The target is an auto-transporter adhesin head GIN domain-containing protein from Flavobacterium: MDTSNLKNKTIFLFILILMGCKREYTCKEYVLSYNYTSLQIERINENEIKNLRFFVKRNDSIINKGHLEVIEKLSKNRTLVKFKFFKVDTIYKTDTIYLNLKNASHYITGTEEVCVETTVGAPFIKVYKIDGVEFTEGEGFLKN

The starting binder is a nanobody: EVQLVESGGGLVQAGGSLRLSCVASGITLENDIIAWYRQPPGNERDWVATIFGTLKLYADSVKGRFTVSRDNAKNTLYLQMNSLEPEDTATYYCWDLDNEIWGQGTLVTVSS

A model of the two together, with the target as the first chain:
């Protein structure tokens, strides 16, 4: 083991960390489709989730579509999913995502990034409304 | 081989009613997102209505007058158009979002 090389690598690593930590972020009133937030679904098995579809309405137009993918099972009755959009596009807060579960229909609006004051982590959170009720990323859920 | 065929268009007086049909072959409509569009003479296609499972959505200009429905046994989508106005004059198309397929259209003319 080369102790002189280890010392130089440690100093280099500190310099890279310091140089790479500073980044400015401007909050957006939209989210890009490939970076859309996740949400939870109640009382539906994972095999049924892969057959669920959604579409995006902007004004009087259908502008995107897609399906859901399972991220992980959180509990007996809750599964975390993400949206897989057919095309890369911007999702504005005035857009509506319509989706059907086996036993219920839902709509999602108000998608945006909201800047937060924090000393650690990302300087923003994603928010959305499910059936008019606001949630933060990952915490929203669809009742089936 | 996949086709959508609209029918039921024609000439009708203002205030009248028509029912349009969209019959699918080569695909099953039951689980697809299917929409009605219309193209007024000399204009672009405008969205009219969408059916997705039990979800039914309508453009503001037709809410309360038009009703979309589906008969799964006949693999057929319907558009019931009531209280027709001259502004409803257009070629009406059905569109399968999932398969990205349009029908050939059926002409509706509403006379004053």
């Amino acid at each position: 083991m080369d102790t002189s090389n280890l010392k130089n690598k440690t100093i280099f690593l500190f310099i890279l960390i310091l140089m790479g930590c500073k980044r400015e972020y401007t909050c957006k009133e939209y989210v890009l489709s490939y970076n859309y937030t996740s949400l939870q679904i109640e009382r539906i098995n994972e095999n049924e989730i892969k057959n669920l579809r959604f579409f995006v309405k902007r004004n009087d137009s259908i502008i995107n579509k897609g399906h859901l993918e399972v991220i992980e099972k959180l509990s007996k009755n809750r599964t975390l999913v993400k949206f897989k959009f057919f095309k890369v596009d911007t999702i504005y807060k005035t857009d509506t995502i319509y989706l059907n579960l086996k036993n219920a229909s839902h709509y999602i609006t108000g998608t945006e990034e909201v800047c937060v004051e924090t000393t650690v982590g990302a300087p923003f959170i994603k928010v959305y409304k499910i059936d008019g009720v606001e949630f933060t990323e990952g915490e929203g859920f669809l009742k089936n | 081989e996949v086709q959508l065929v609209e029918s039921g268009g024609g000439l009708v007086q203002a205030g009248g009613s028509l029912r349009l049909s969209c019959v699918a072959s080569g695909i099953t409509l039951e689980n697809d997102i299917i929409a009605w569009y219309r193209q007024p003479p000399g204009n672009e296609r405008d969205w009219v209505a969408t059916i997705f499972g039990t979800l039914k959505l309508y453009a503001d200009s037709v809410k309360g007058r038009f009703t979309v429905s589906r008969d799964n046994a006949k693999n057929t989508l319907y558009l019931q158009m009531n209280s027709l106005e001259p502004e409803d004059t257009a070629t009406y198309y059905c569109w399968d979002l999932d398969n990205e397929i349009w029908g050939q259209g059926t002409l509706v003319t509403v006379s004053s």

The site lies mostly on the target's strands, where hydrophobic F55, I62 and Y98 sit among charged R53, K57, D60 and K65. The nanobody starts with CDR2 against target F55 and Y98, and CDR3 against target I62 and K65. All structures and outcomes here are model predictions, not experimental findings. Residues are numbered sequentially along each chain, not by an antibody scheme.

What does D32N do in CDR1, where the aspartate only grazes target R53?

Result: The ranking is essentially unchanged, and the starting design remains the current lead. The asparagine finds no lasting partner, suggesting that this charge matters little.

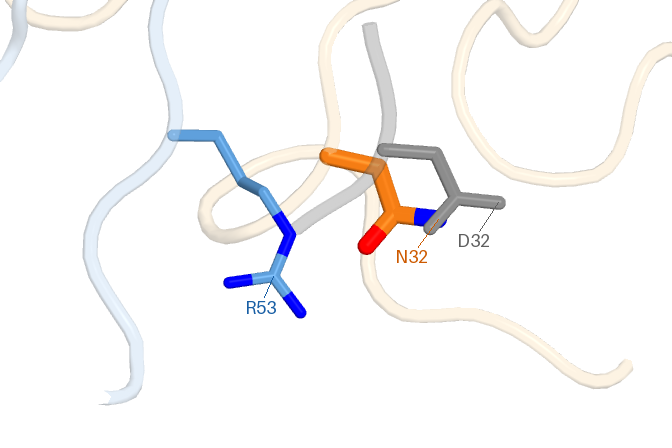
D32N near target R53, with the old side chain gray, the new one orange and the target blue. These views use one predicted model apiece and draw its polar contacts as dashes; the description keeps to bonds found in a majority of the models.

What about G53T, at a CDR2 glycine in faint contact with target N100?

Result: The variant ranks worse and cannot be placed reliably on the target. A β-branched side chain may suit this loop poorly.

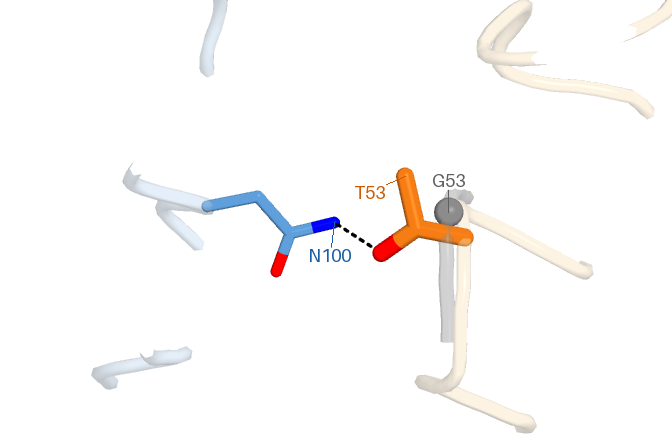
G53T beside target N100.

In CDR3, L97 rests against target I62 and K65 and makes a backbone hydrogen bond to the latter. How does L97D fare?

Result: Predicted affinity rises, and this becomes the current lead. The aspartate keeps the hydrogen bond and the contact with target I62. Both it and binder D98 form salt bridges to target K65, which probably outweighs the loss of the bridge from binder E100.

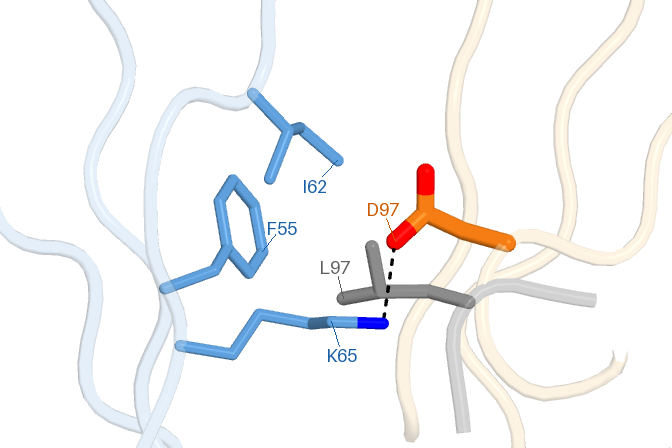
L97D with target F55, I62 and K65.

Binder I33, in CDR1, now touches target F55 and K65. What happens with I33L?

Result: The calculation strongly disfavors it, and the edit is dropped. No dependable binding pose emerges, hinting that side-chain shape matters here, at least alongside binder D97.

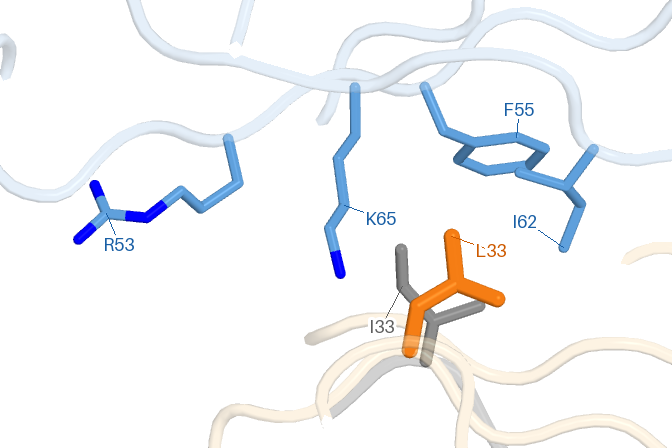
I33L with target R53, F55, I62 and K65.

What if the same edit comes as I33L/D97F, also replacing the aspartate that pairs with target K65?

Result: The variant ranks better and becomes the current lead. The pose shifts: binder L33 meets target F55, I62 and K65, while binder F97 spreads across target I62 through K65, F86 and K87. Since I33L alone is disfavored, D97F makes the difference in that background, probably through broad aromatic packing. Whether the leucine itself helps is untested.

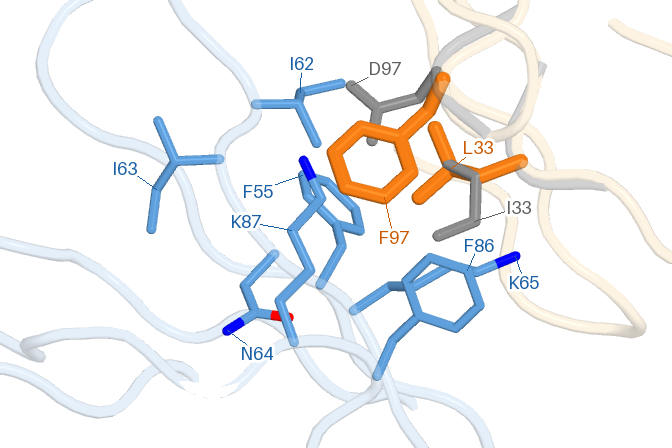
I33L/D97F with target F55, I62 through K65, F86 and K87.

How does L33E fare, putting a charge where leucine lies against target F55, I62 and K65?

Result: Predicted affinity falls sharply, and the pose becomes uncertain. Burying a carboxylate between hydrophobic residues likely costs more than the nearby lysine can repay.

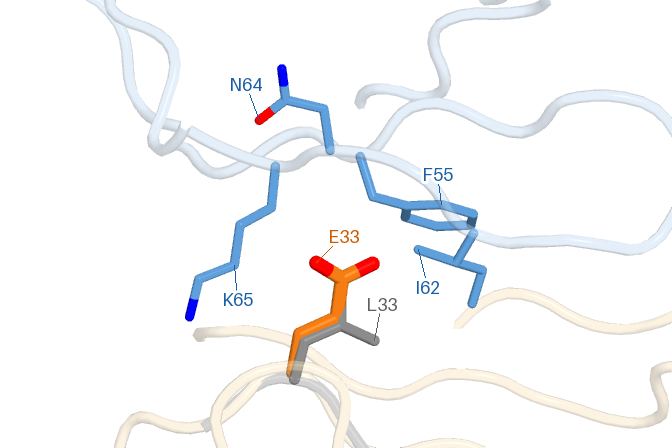
L33E with target F55, I62, N64 and K65.

And F97R, which replaces the ring lying across target I62 through K65, F86 and K87?

Result: It ranks far worse, with no reliable placement. Arginine presumably gives up the ring's packing while bringing positive charge close to target K65 and K87.

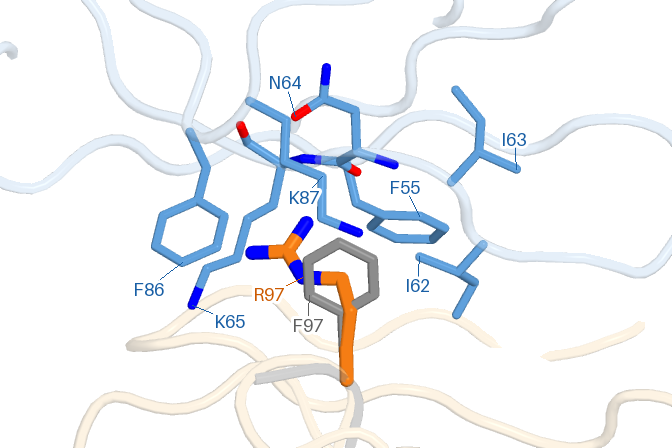
F97R with target I62 through K65, F86 and K87.

In CDR2, L57 leans on target F55 and Y98. What does L57M change?

Result: The modelled interface improves, and the edit joins the current lead. Methionine keeps the same partners, while binder W47 reaches target F55 and binder E100 loses a salt bridge to target K87. A subtly better fit is plausible, but the contacts offer no clear explanation.

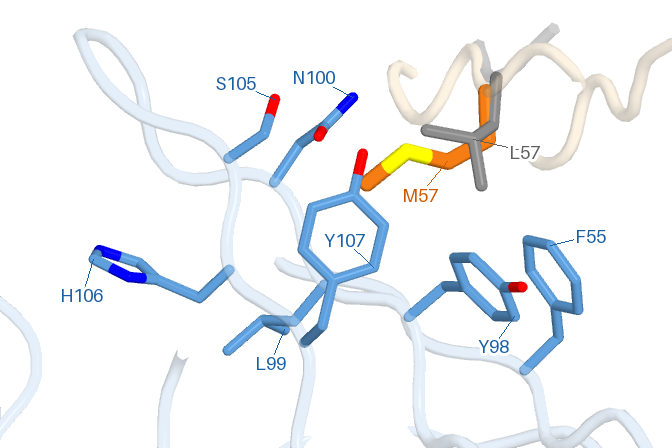
L57M with target F55, Y98 and their neighbours.

Binder F52 sits against target R53, F54 and K65, and binder D98 pairs with that lysine. What follows from F52Q/D98Q?

Result: The pair is strongly disfavored and yields no trustworthy pose. Lost aromatic packing, the lost salt bridge or both could be responsible.

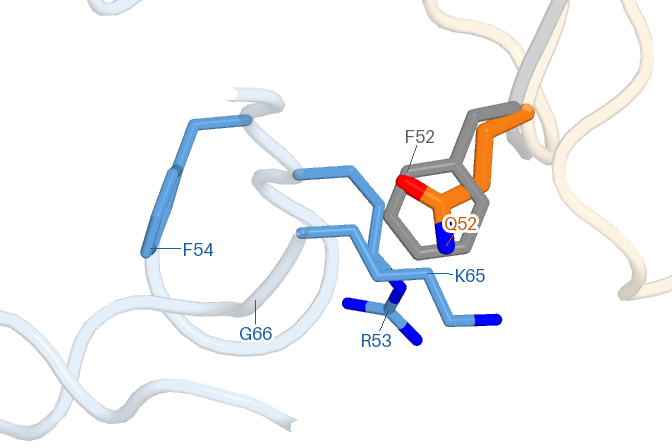
F52Q with target R53, F54, K65 and G66.

In CDR2, L55 covers target R53, F54 and F55, while binder K56 makes a backbone hydrogen bond to target N100. How does L55Q/K56S compare?

Result: Predicted affinity falls. Serine preserves the backbone bond, but glutamine leaves the leucine's partners and hydrogen bonds to the backbone of target N100. Lost hydrophobic packing may outweigh the contacts gained elsewhere, though the two edits are not separated.

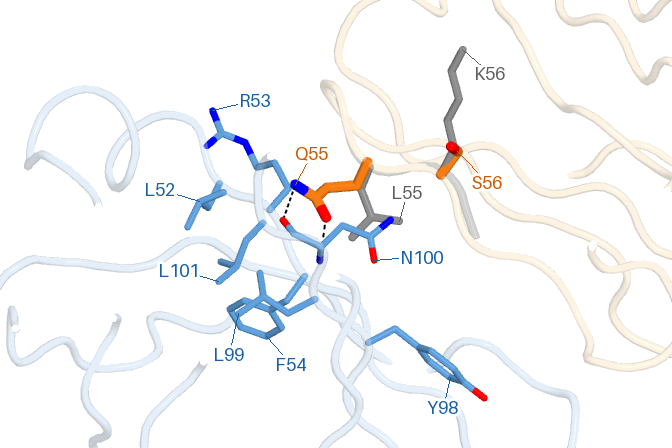
L55Q/K56S with target R53, F54, Y98 and N100.

What does L55G do alone, removing that side chain from target R53, F54 and F55?

Result: This variant ranks worse. Glycine only brushes target N100, supporting the idea that the leucine's packing matters, although extra loop flexibility could also contribute.

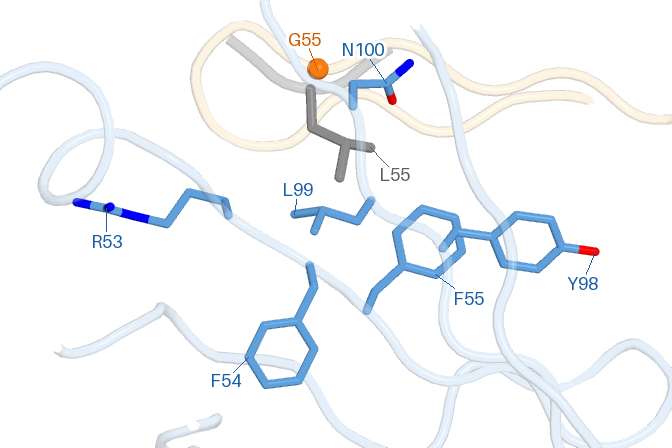
L55G with target R53, F54, F55 and N100.

Back in CDR3, F97 lies along target I62 through K65 and F86, beside the salt bridge from binder D98 to target K65. What about F97W/D98R?

Result: The ranking is far worse, and no pose can be assigned with confidence. The larger ring may not fit, or the arginine may repel the lysine.

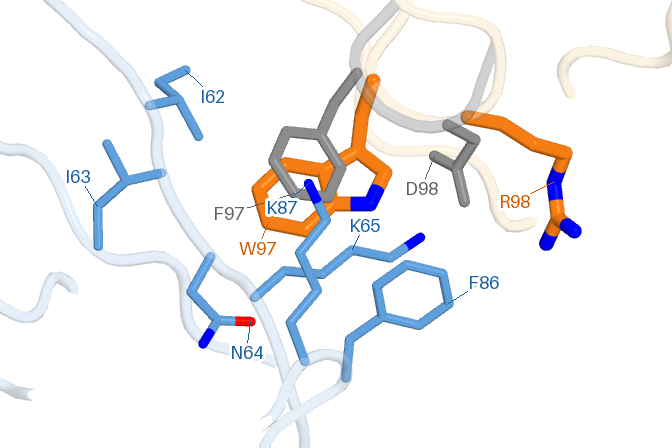
F97W/D98R with target I62 through K65, F86 and K87.

Binder N31 skims target K65, and binder M57 contacts target F55 and Y98. Where does N31D/M57V land?

Result: It is favored by the calculation, and both edits enter the current lead. Each position keeps its partners, while binder W47 trades target F55 for D60. Aspartate may complement the nearby positive charge, or compact valine may fit more neatly, but neither edit can be credited alone.

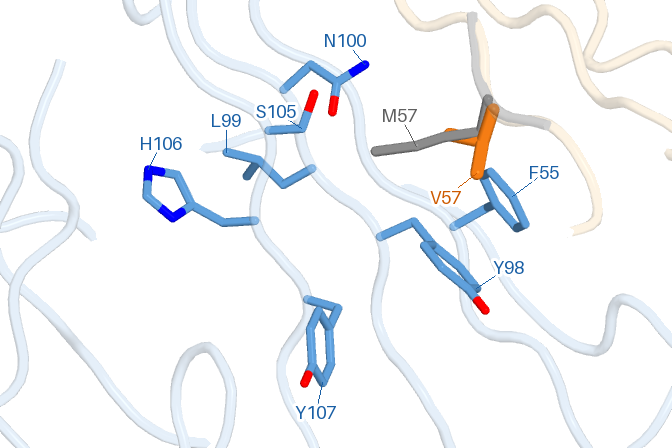
M57V with target F55, Y98 and their neighbours.

What happens with D31W/L33M, where the aspartate lightly touches target K65 and the leucine nestles against target F55, I62 and K65?

Result: The modelled interface deteriorates greatly, and the pose shifts. Tryptophan makes a backbone hydrogen bond to target R53, and methionine lies against target R53, F54 and F55. Binder positions 33 and 50 both lose target I62, which may explain part of the drop.

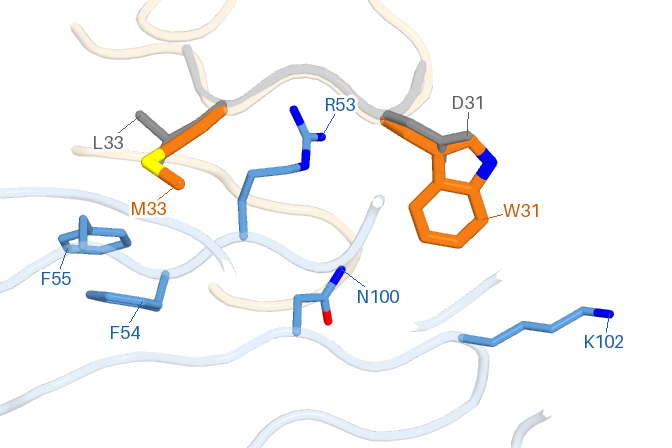
D31W/L33M with target R53, F54, F55 and N100.

Binder D32 and G53 make only marginal contact with target K65 and R53, respectively. What does D32E/G53E do?

Result: Predicted affinity holds about level, so the current lead stays. Binder E53 forms a salt bridge with target R53, while binder E32 has no consistent partner. The cost of pulling the charges away from water may cancel the bridge's benefit.

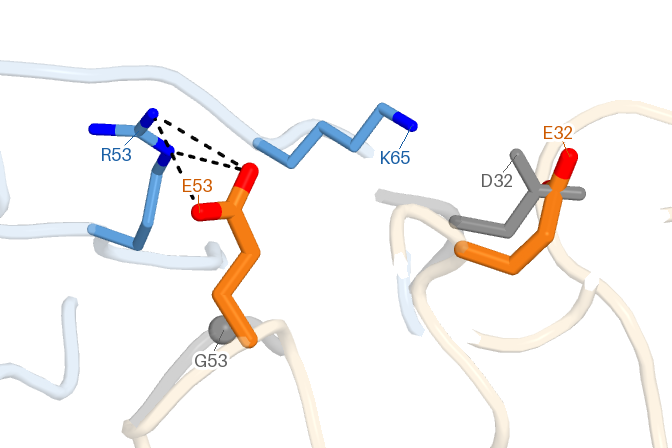
D32E/G53E with target R53 and K65.

In CDR1, D31 grazes target K65, and binder A35 just reaches target I62. How does D31Y/A35G fare?

Result: It ranks far worse. Tyrosine still only grazes the lysine, and glycine has no stable contact. CDR2 gains a contact with target Y98 but loses packing on target I62 and R53 and a hydrogen bond to target N100. The effect may be indirect, through weaker support for that loop.

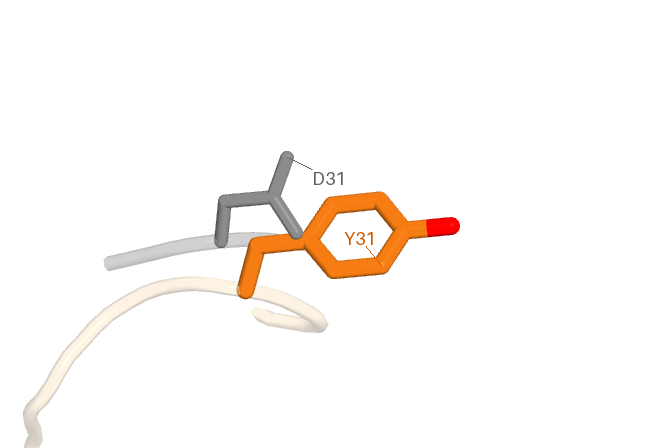
D31Y, with no target residue close enough to be drawn.

The best design overall carries N31D/I33L/L57V/L97F, ranks far better than the start and has a confidently predicted interface: EVQLVESGGGLVQAGGSLRLSCVASGITLEDDLIAWYRQPPGNERDWVATIFGTLKVYADSVKGRFTVSRDNAKNTLYLQMNSLEPEDTATYYCWDFDNEIWGQGTLVTVSS

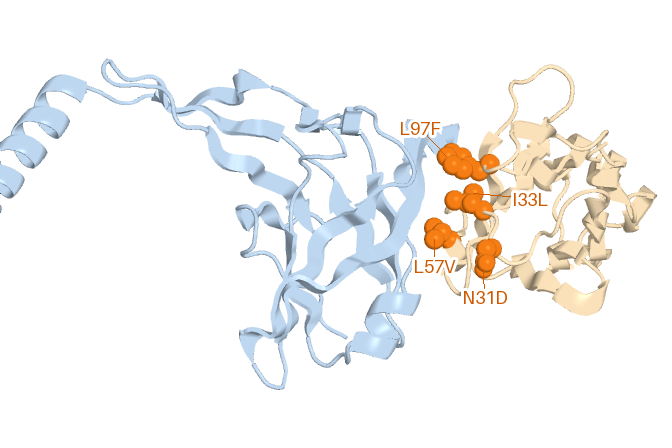
The final complex, with the target pale blue, the binder pale orange and side chains that differ from the start as orange spheres.

The predictions favor a binder that covers target F55, I62 and Y98 with well-fitted hydrophobic side chains. That means phenylalanine at binder position 97 together with leucine at 33, leucine at 55, and a nonpolar residue at 57, either methionine or valine (tested only with binder D31). Binder W47, T50, F52 and W95 complete the packing. Around it, binder D98 pairs with target K65, and hydrogen bonds link binder Y37 to target D60 and binder K56 to target N100.

The predictions argue against glutamate at binder position 33, arginine at 97, glycine at 55 and threonine at 53. They also disfavor the paired edits that remove binder D98 or put a large aromatic at 31. An added salt bridge at the rim brings no clear gain, and context matters: leucine at binder position 33 is strongly disfavored alongside D97, yet belongs to the best design alongside F97.